# Mutating a helical minibinder against a Bacillota ATPase

Target, an ATPase from Bacillota: MAVRHYFLGANTGGGFVSVYDEFCPPECGVFLWVLKGGPGCGKSSFMKAIGRAAEDAGLDVEYVLCSGDPDSVDGVYVPAWQVAYVDGTAPHVREVPFPAASGAYLDLGQFYRCEELVPKLSELMRLTERYRAHYARAYDELRQAKALHDELESVYNPHVDFDGVYKLAEDHIQKIKKSHCKPAENGVE

Starting binder, 67 residues: SRWDLIREIQDALYKFKKEGISPEESARLAKELFKDEIIENRGDDPDGEMGMLIDGLAVKINKYSIN

Modelled complex:
Amino acid sequence: MAVRHYFLGANTGGGFVSVYDEFCPPECGVFLWVLKGGPGCGKSSFMKAIGRAAEDAGLDVEYVLCSGDPDSVDGVYVPAWQVAYVDGTAPHVREVPFPAASGAYLDLGQFYRCEELVPKLSELMRLTERYRAHYARAYDELRQAKALHDELESVYNPHVDFDGVYKLAEDHIQKIKKSHCKPAENGVE
Amino acid sequence: SRWDLIREIQDALYKFKKEGISPEESARLAKELFKDEIIENRGDDPDGEMGMLIDGLAVKINKYSIN
């Protein structure tokens, strides 16, 4: 049994770079459940429960961690069951490419108490606007940091032995491949 | 597949973290090691969008810890 954790996106100087569309593509033969619903509707808890059930059964599990909160998951893949689940809501909207054949939707928003939320709409809009403003500022800071780091790299790069770097990395890649053949290690292939 | 490539890159980044390699050096190593695969599978320069993603992933993986 191996439990792996991946990210499918990162906040960068160029904004949020996402590869959520690459998660469990149809040609892999995995049935993909796309979860829809708003904040706090239980998407991460649901996917963690799926992963825990697979772990309890002694199966390999791959989690997709939320880029903004690694204690939260945005996806889970269970190879032995040929099934995966992904948070398909903004900002990383995901759609089922071939409905019924390659996946289906789960609407967790159905468990919201609409009568209690409708009167709070103005508050929800205000909080959402403030939240998005904070992210916009964070991306701007990351953009500035990237520009400075690029300048720093331009000073270093002419003085780096990249052939030596490649050789070291090839040695590490071979170690990773050997670790995949051992039951107790988190390896690849 | 592109999904397999992304997982292989991250597995390498996790390994570099275990060996005490900094996030900045880990990203540089990964970009060099997978540059041909990045071009073939994504049609992208290793210093382009995928390069920025690798930079971000190296930082996230370095900060990620099991509580």

The site centers on the target's stretch from H5 to P25, with additions from E62 to P70 and from the helix carrying A169, I173 and I176. The binder's first helix runs across target Y6, F7, V19 and E22. Its second reaches target A169 and I173, its third covers target F7, G9, A10 and V17, and its tail lies by target H5 and L65.

All structures and changes in binding here are computed, not measured. Each round is compared with the parent sequence, the best design up to that point.

## Round 1: E8D

When E8D is modeled, the complex is about as stable as before. This first-helix position makes no steady target contact with either acid, so shortening it costs nothing apparent.

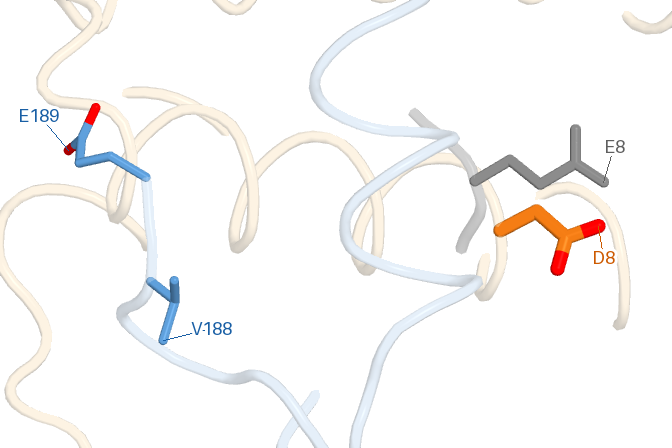
E8D near target V188 and E189, with the old side chain gray, the new one orange and target residues blue. The close-ups each come from a single predicted structure, whose polar contacts are dashed; only those that persist from model to model count as bonds in the text.

## Round 2: E24Y

With E24Y, the binder is predicted to bind no differently. The second-helix glutamate only grazes target H149, whereas tyrosine packs against it, to no evident benefit. In the binder's tail, I66 replaces Y64 against target H5 and L65.

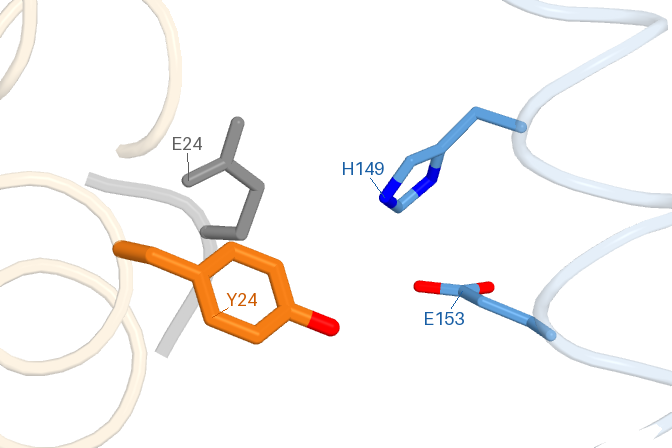
E24Y with target H149 and E153.

## Round 3: L33V

According to the model, L33V likely has little effect on binding. Leucine reaches from the second helix to target I173, and the shorter valine loses that contact, which suggests it contributes little.

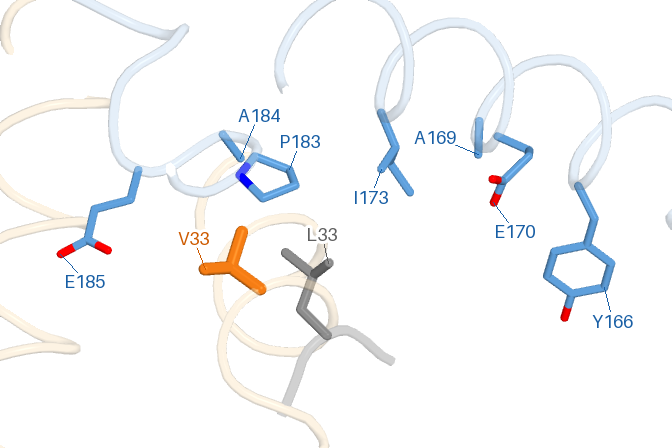
L33V with nearby target residues, including A169, E170 and I173.

## Round 4: D11E+L33E

As a variant of the parent sequence, D11E+L33E is predicted to be about equally effective. On the first helix, E11 keeps the aspartate's hydrogen bond and packing with target Y6, and its extra length allows a salt bridge to target R4. Binder E33 gives up target I173. A gain and a loss may cancel, or both may be minor.

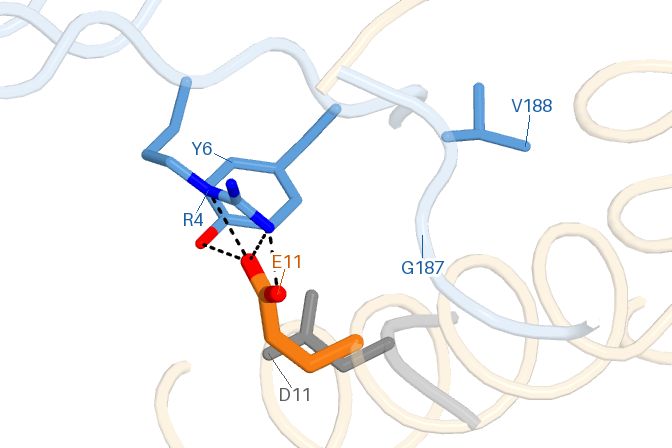
D11E with target R4, Y6, G187 and V188.

## Round 5: A12I+L53Y

Swapping in A12I+L53Y is expected to leave a weaker binder. On the first helix, I12 reaches target I176, which alanine did not. On the third, L53 sits against target G9, V17 and V19; tyrosine keeps these, adds L8 and A10, and hydrogen-bonds to the F7 backbone. The added contacts do not explain the loss. A large, polar-tipped ring may crowd a spot suited to leucine, but neither mutation is tested alone.

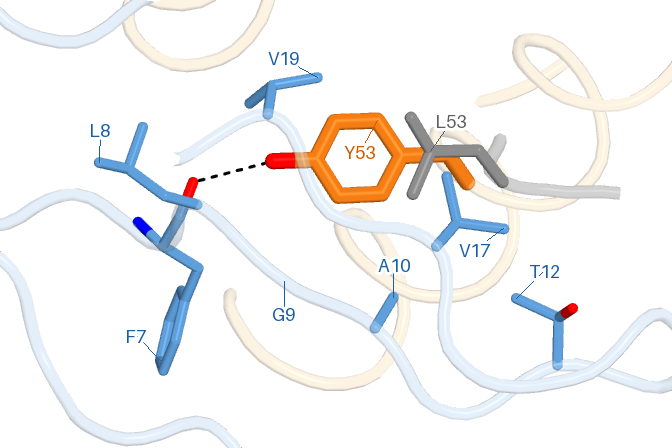
L53Y with the target's F7 to A10 segment, T12, V17 and V19.

## Round 6: R2F

Put simply, R2F should leave the binder sticking much as before, by the model's estimate. At the start of the first helix, arginine forms a salt bridge with target E22. Phenylalanine instead packs on target E22 and V19, while binder I6 loses V19. The salt bridge appears replaceable by packing.

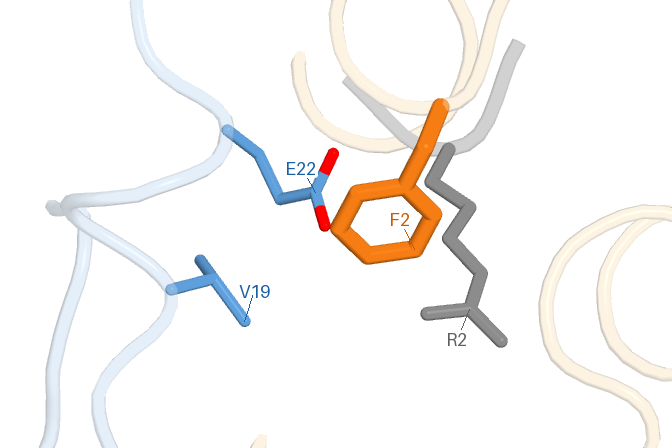
R2F with target V19 and E22.

## Round 7: K15F+Y64E

Modeling K15F+Y64E destabilizes the complex. On the first helix, F15 keeps the lysine's contact with target I176 and adds H172. In the tail, Y64 rests on target H5, F7, L65 and P70, whereas glutamate merely brushes L65. Replacing a ring with a charge on this largely nonpolar patch is the likelier cause, though F15 could contribute.

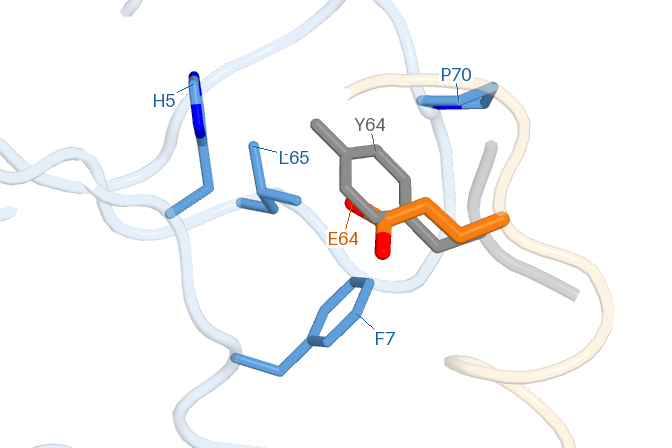
Y64E with target H5, F7, L65 and P70.

## Round 8: R28N+R42P

The prediction for R28N+R42P is essentially unchanged binding. Both lie in the second helix. Binder R28 only skims target E153, and R42 forms a salt bridge with target E22; neither replacement makes steady contact. This charge pair with E22 also seems dispensable.

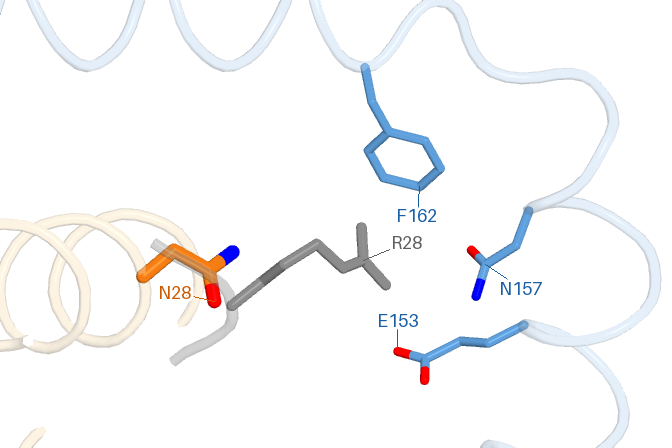
R28N with target E153, N157 and F162.

## Round 9: K60Q

The model says K60Q likely enhances binding. This third-helix lysine packs on target F7, A10 and S67 and hydrogen-bonds to the S67 backbone. Glutamine keeps the packing and hydrogen-bonds to the backbone of target G9 and N11, as well as to S67. Its neutral amide can both donate and accept, which plausibly suits exposed backbone better and avoids partly burying a charge. K60Q joins the parent sequence.

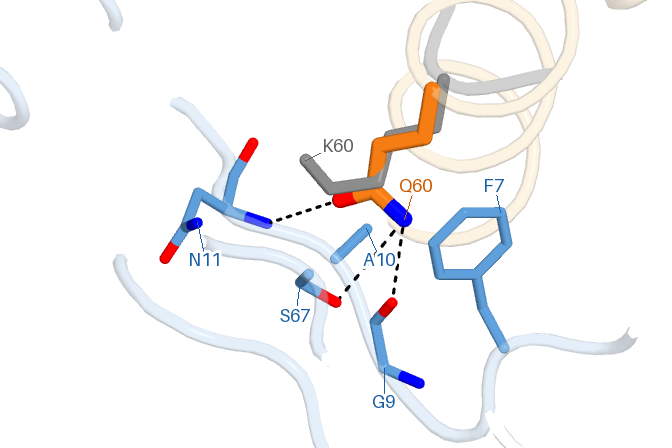
K60Q with target F7, G9, A10, N11 and S67.

## Round 10: I66K

Relative to the new parent sequence, I66K is computed to be about as good a binder. The tail isoleucine lies on target H5 and L65, while lysine finds no steady partner. That packing appears optional.

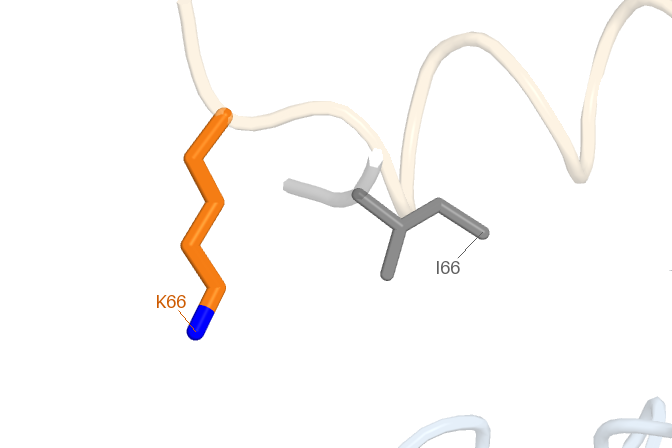
I66K, with the old binder laid onto the new pose and no target residue close enough to draw.

## Round 11: F16I

Introducing F16I leaves predicted affinity about the same. Neither side chain holds a steady target contact in this comparison, but the surrounding first helix adjusts. Binder D11 loses target Y6 and W3 gains a hydrogen bond to it, while binder Y14 loses its bond to the target H5 backbone.

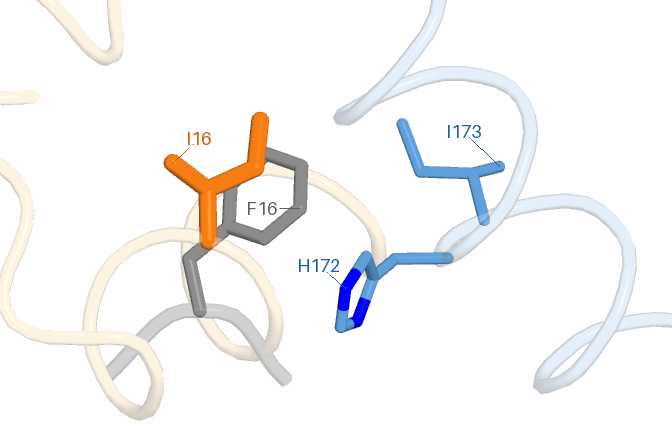
F16I with target H172 and I173.

## Round 12: D4N+R42F

In short, D4N+R42F makes the binder stick more tightly in the model. Position 4, on the first helix, has no steady target contact before or after. At the end of the second helix, F42 trades the arginine's salt bridge for packing against target E22. A ring covering the glutamate's aliphatic stem could help, as could removing a negative charge at position 4; the pair does not separate them. Both join the parent sequence.

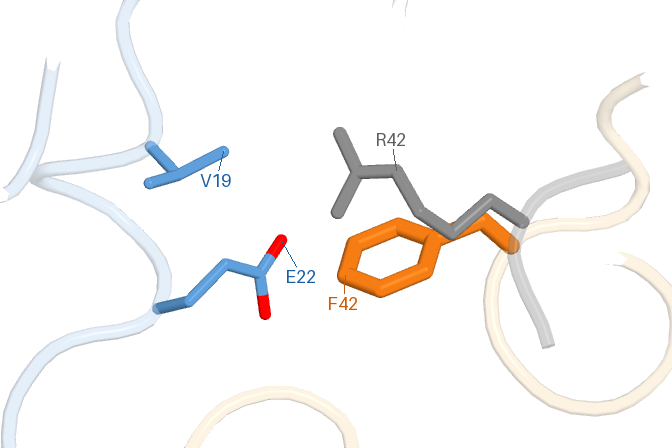
R42F with target V19 and E22.

## Round 13: K15R+I66K

With K15R+I66K modeled, the stability of the complex hardly changes. Binder K15 now only grazes target I176 and H180, and arginine packs on H180. In the tail, K66 loses target L65 and just brushes H5. Both positions look peripheral.

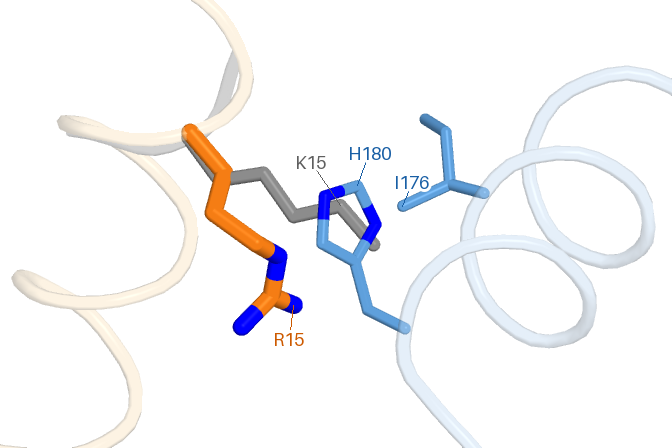
K15R with target I176 and H180.

## Round 14: I6R

I6R is predicted to make the binder bind far worse. This first-helix isoleucine packs on target V19 and E22. Arginine still touches both but forms no salt bridge with E22, and binder F42 loses its contact with that glutamate. The likely problem is a long, charged side chain forced into a snug, mostly nonpolar space, disturbing its neighbor too.

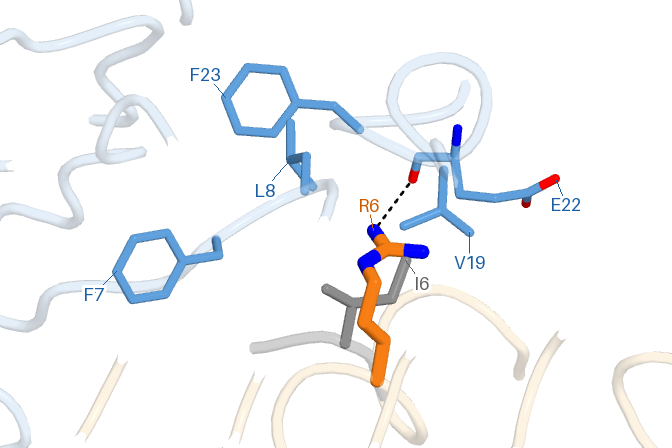
I6R with target F7, L8, V19, E22 and F23.

## Round 15: N41L+G43N

From the model, N41L+G43N likely makes no real difference to binding. The positions flank binder F42, in the second helix and the following loop, and neither steadily touches the target before or after.

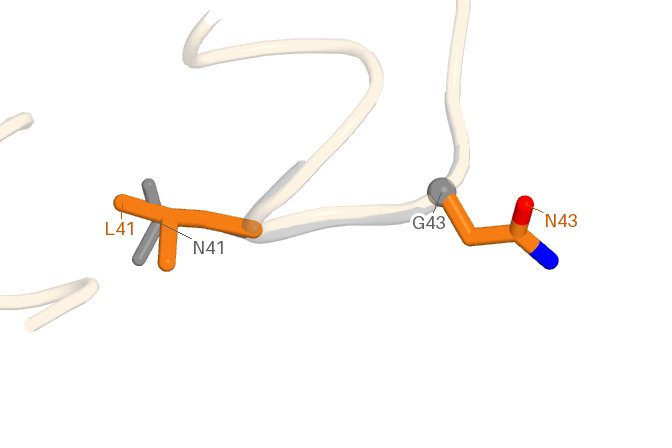
N41L+G43N, with no target residue close enough to draw.

## Round 16: N41L+I66K

The N41L+I66K variant is a predicted match for the parent sequence. Binder position 41 again stays off the target. K66 loses target L65, but binder Y64 regains H5 and L65, suggesting that the tail residues can stand in for each other there.

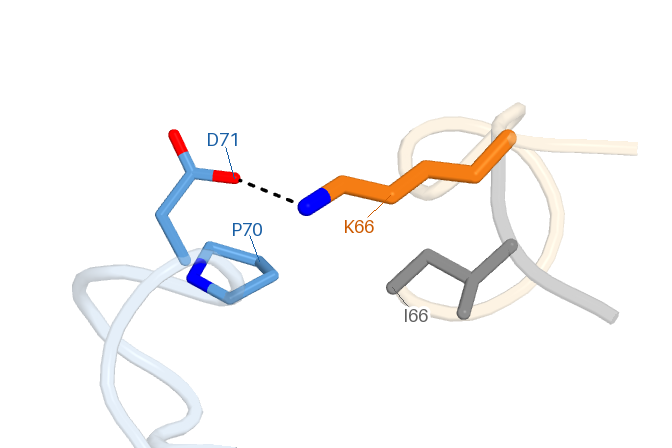
I66K with target P70 and D71, the old binder laid onto the new pose.

## Round 17: P46I

Swapping in P46I is expected to leave an equally good binder. This position, in the loop before the third helix, has no steady target contact with either residue. Nearby, binder E49 loses target V17 without evident cost.

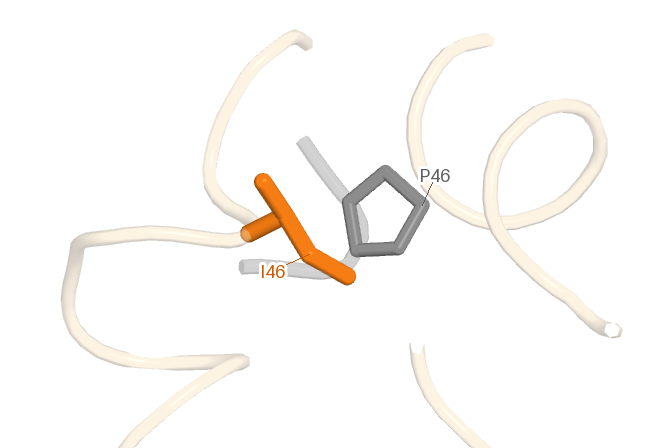
P46I, with no target residue close enough to draw.

## Round 18: I39Y

Simply put, I39Y leaves modeled binding about where it was. Neither isoleucine nor tyrosine at this second-helix position engages the target, so the larger ring adds no interface.

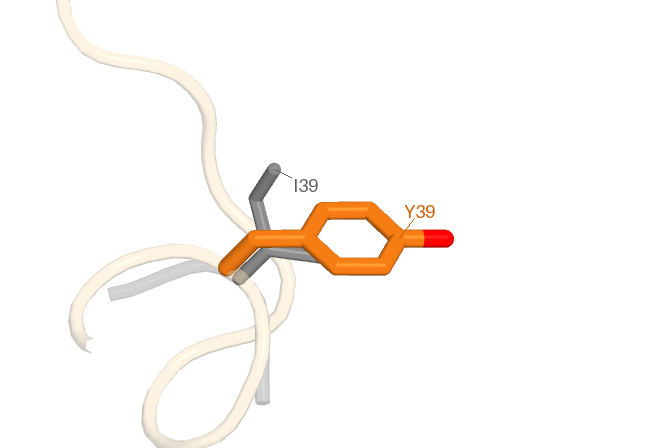
I39Y, with no target residue close enough to draw.

## The resulting design

The best design is D4N+R42F+K60Q. It is predicted to bind far better than the starting binder, with a confidently modeled interface.

Final sequence: SRWNLIREIQDALYKFKKEGISPEESARLAKELFKDEIIENFGDDPDGEMGMLIDGLAVQINKYSIN

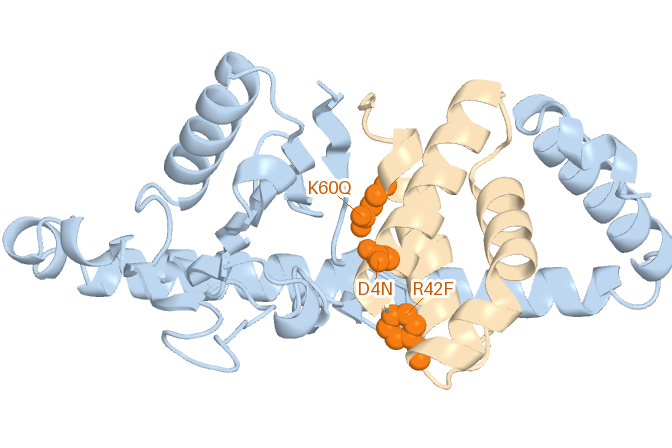
The whole final complex, with the target pale blue, the binder pale orange and side chains that differ from the start as orange spheres.

## What this target wants

The predictions favor a compact hydrophobic residue at binder position 6, against target V19 and E22, and a neutral amide at position 60, bonding to the target backbone at G9 and N11. These are the clearest lessons, since each rests on a single mutation. Evidence from paired mutations also favors phenylalanine at 42 together with asparagine at 4, leucine at 53 over target G9, V17 and V19, and an aromatic ring at 64 on target F7 and P70.

Binder W3 covers target E22 to P25, R7 pairs with target E62, Q10 and Y14 bond to target backbone, and L57 and I61 pack on target F7. These help form the modeled interface, but their preferences are untested.

The predictions argue against arginine at binder position 6 and, less firmly, against glutamate at 64 or tyrosine at 53. Salt bridges to target E22 appear unnecessary, and extra contacts at the rim, such as those with target H149 or H180, bring no clear predicted gain.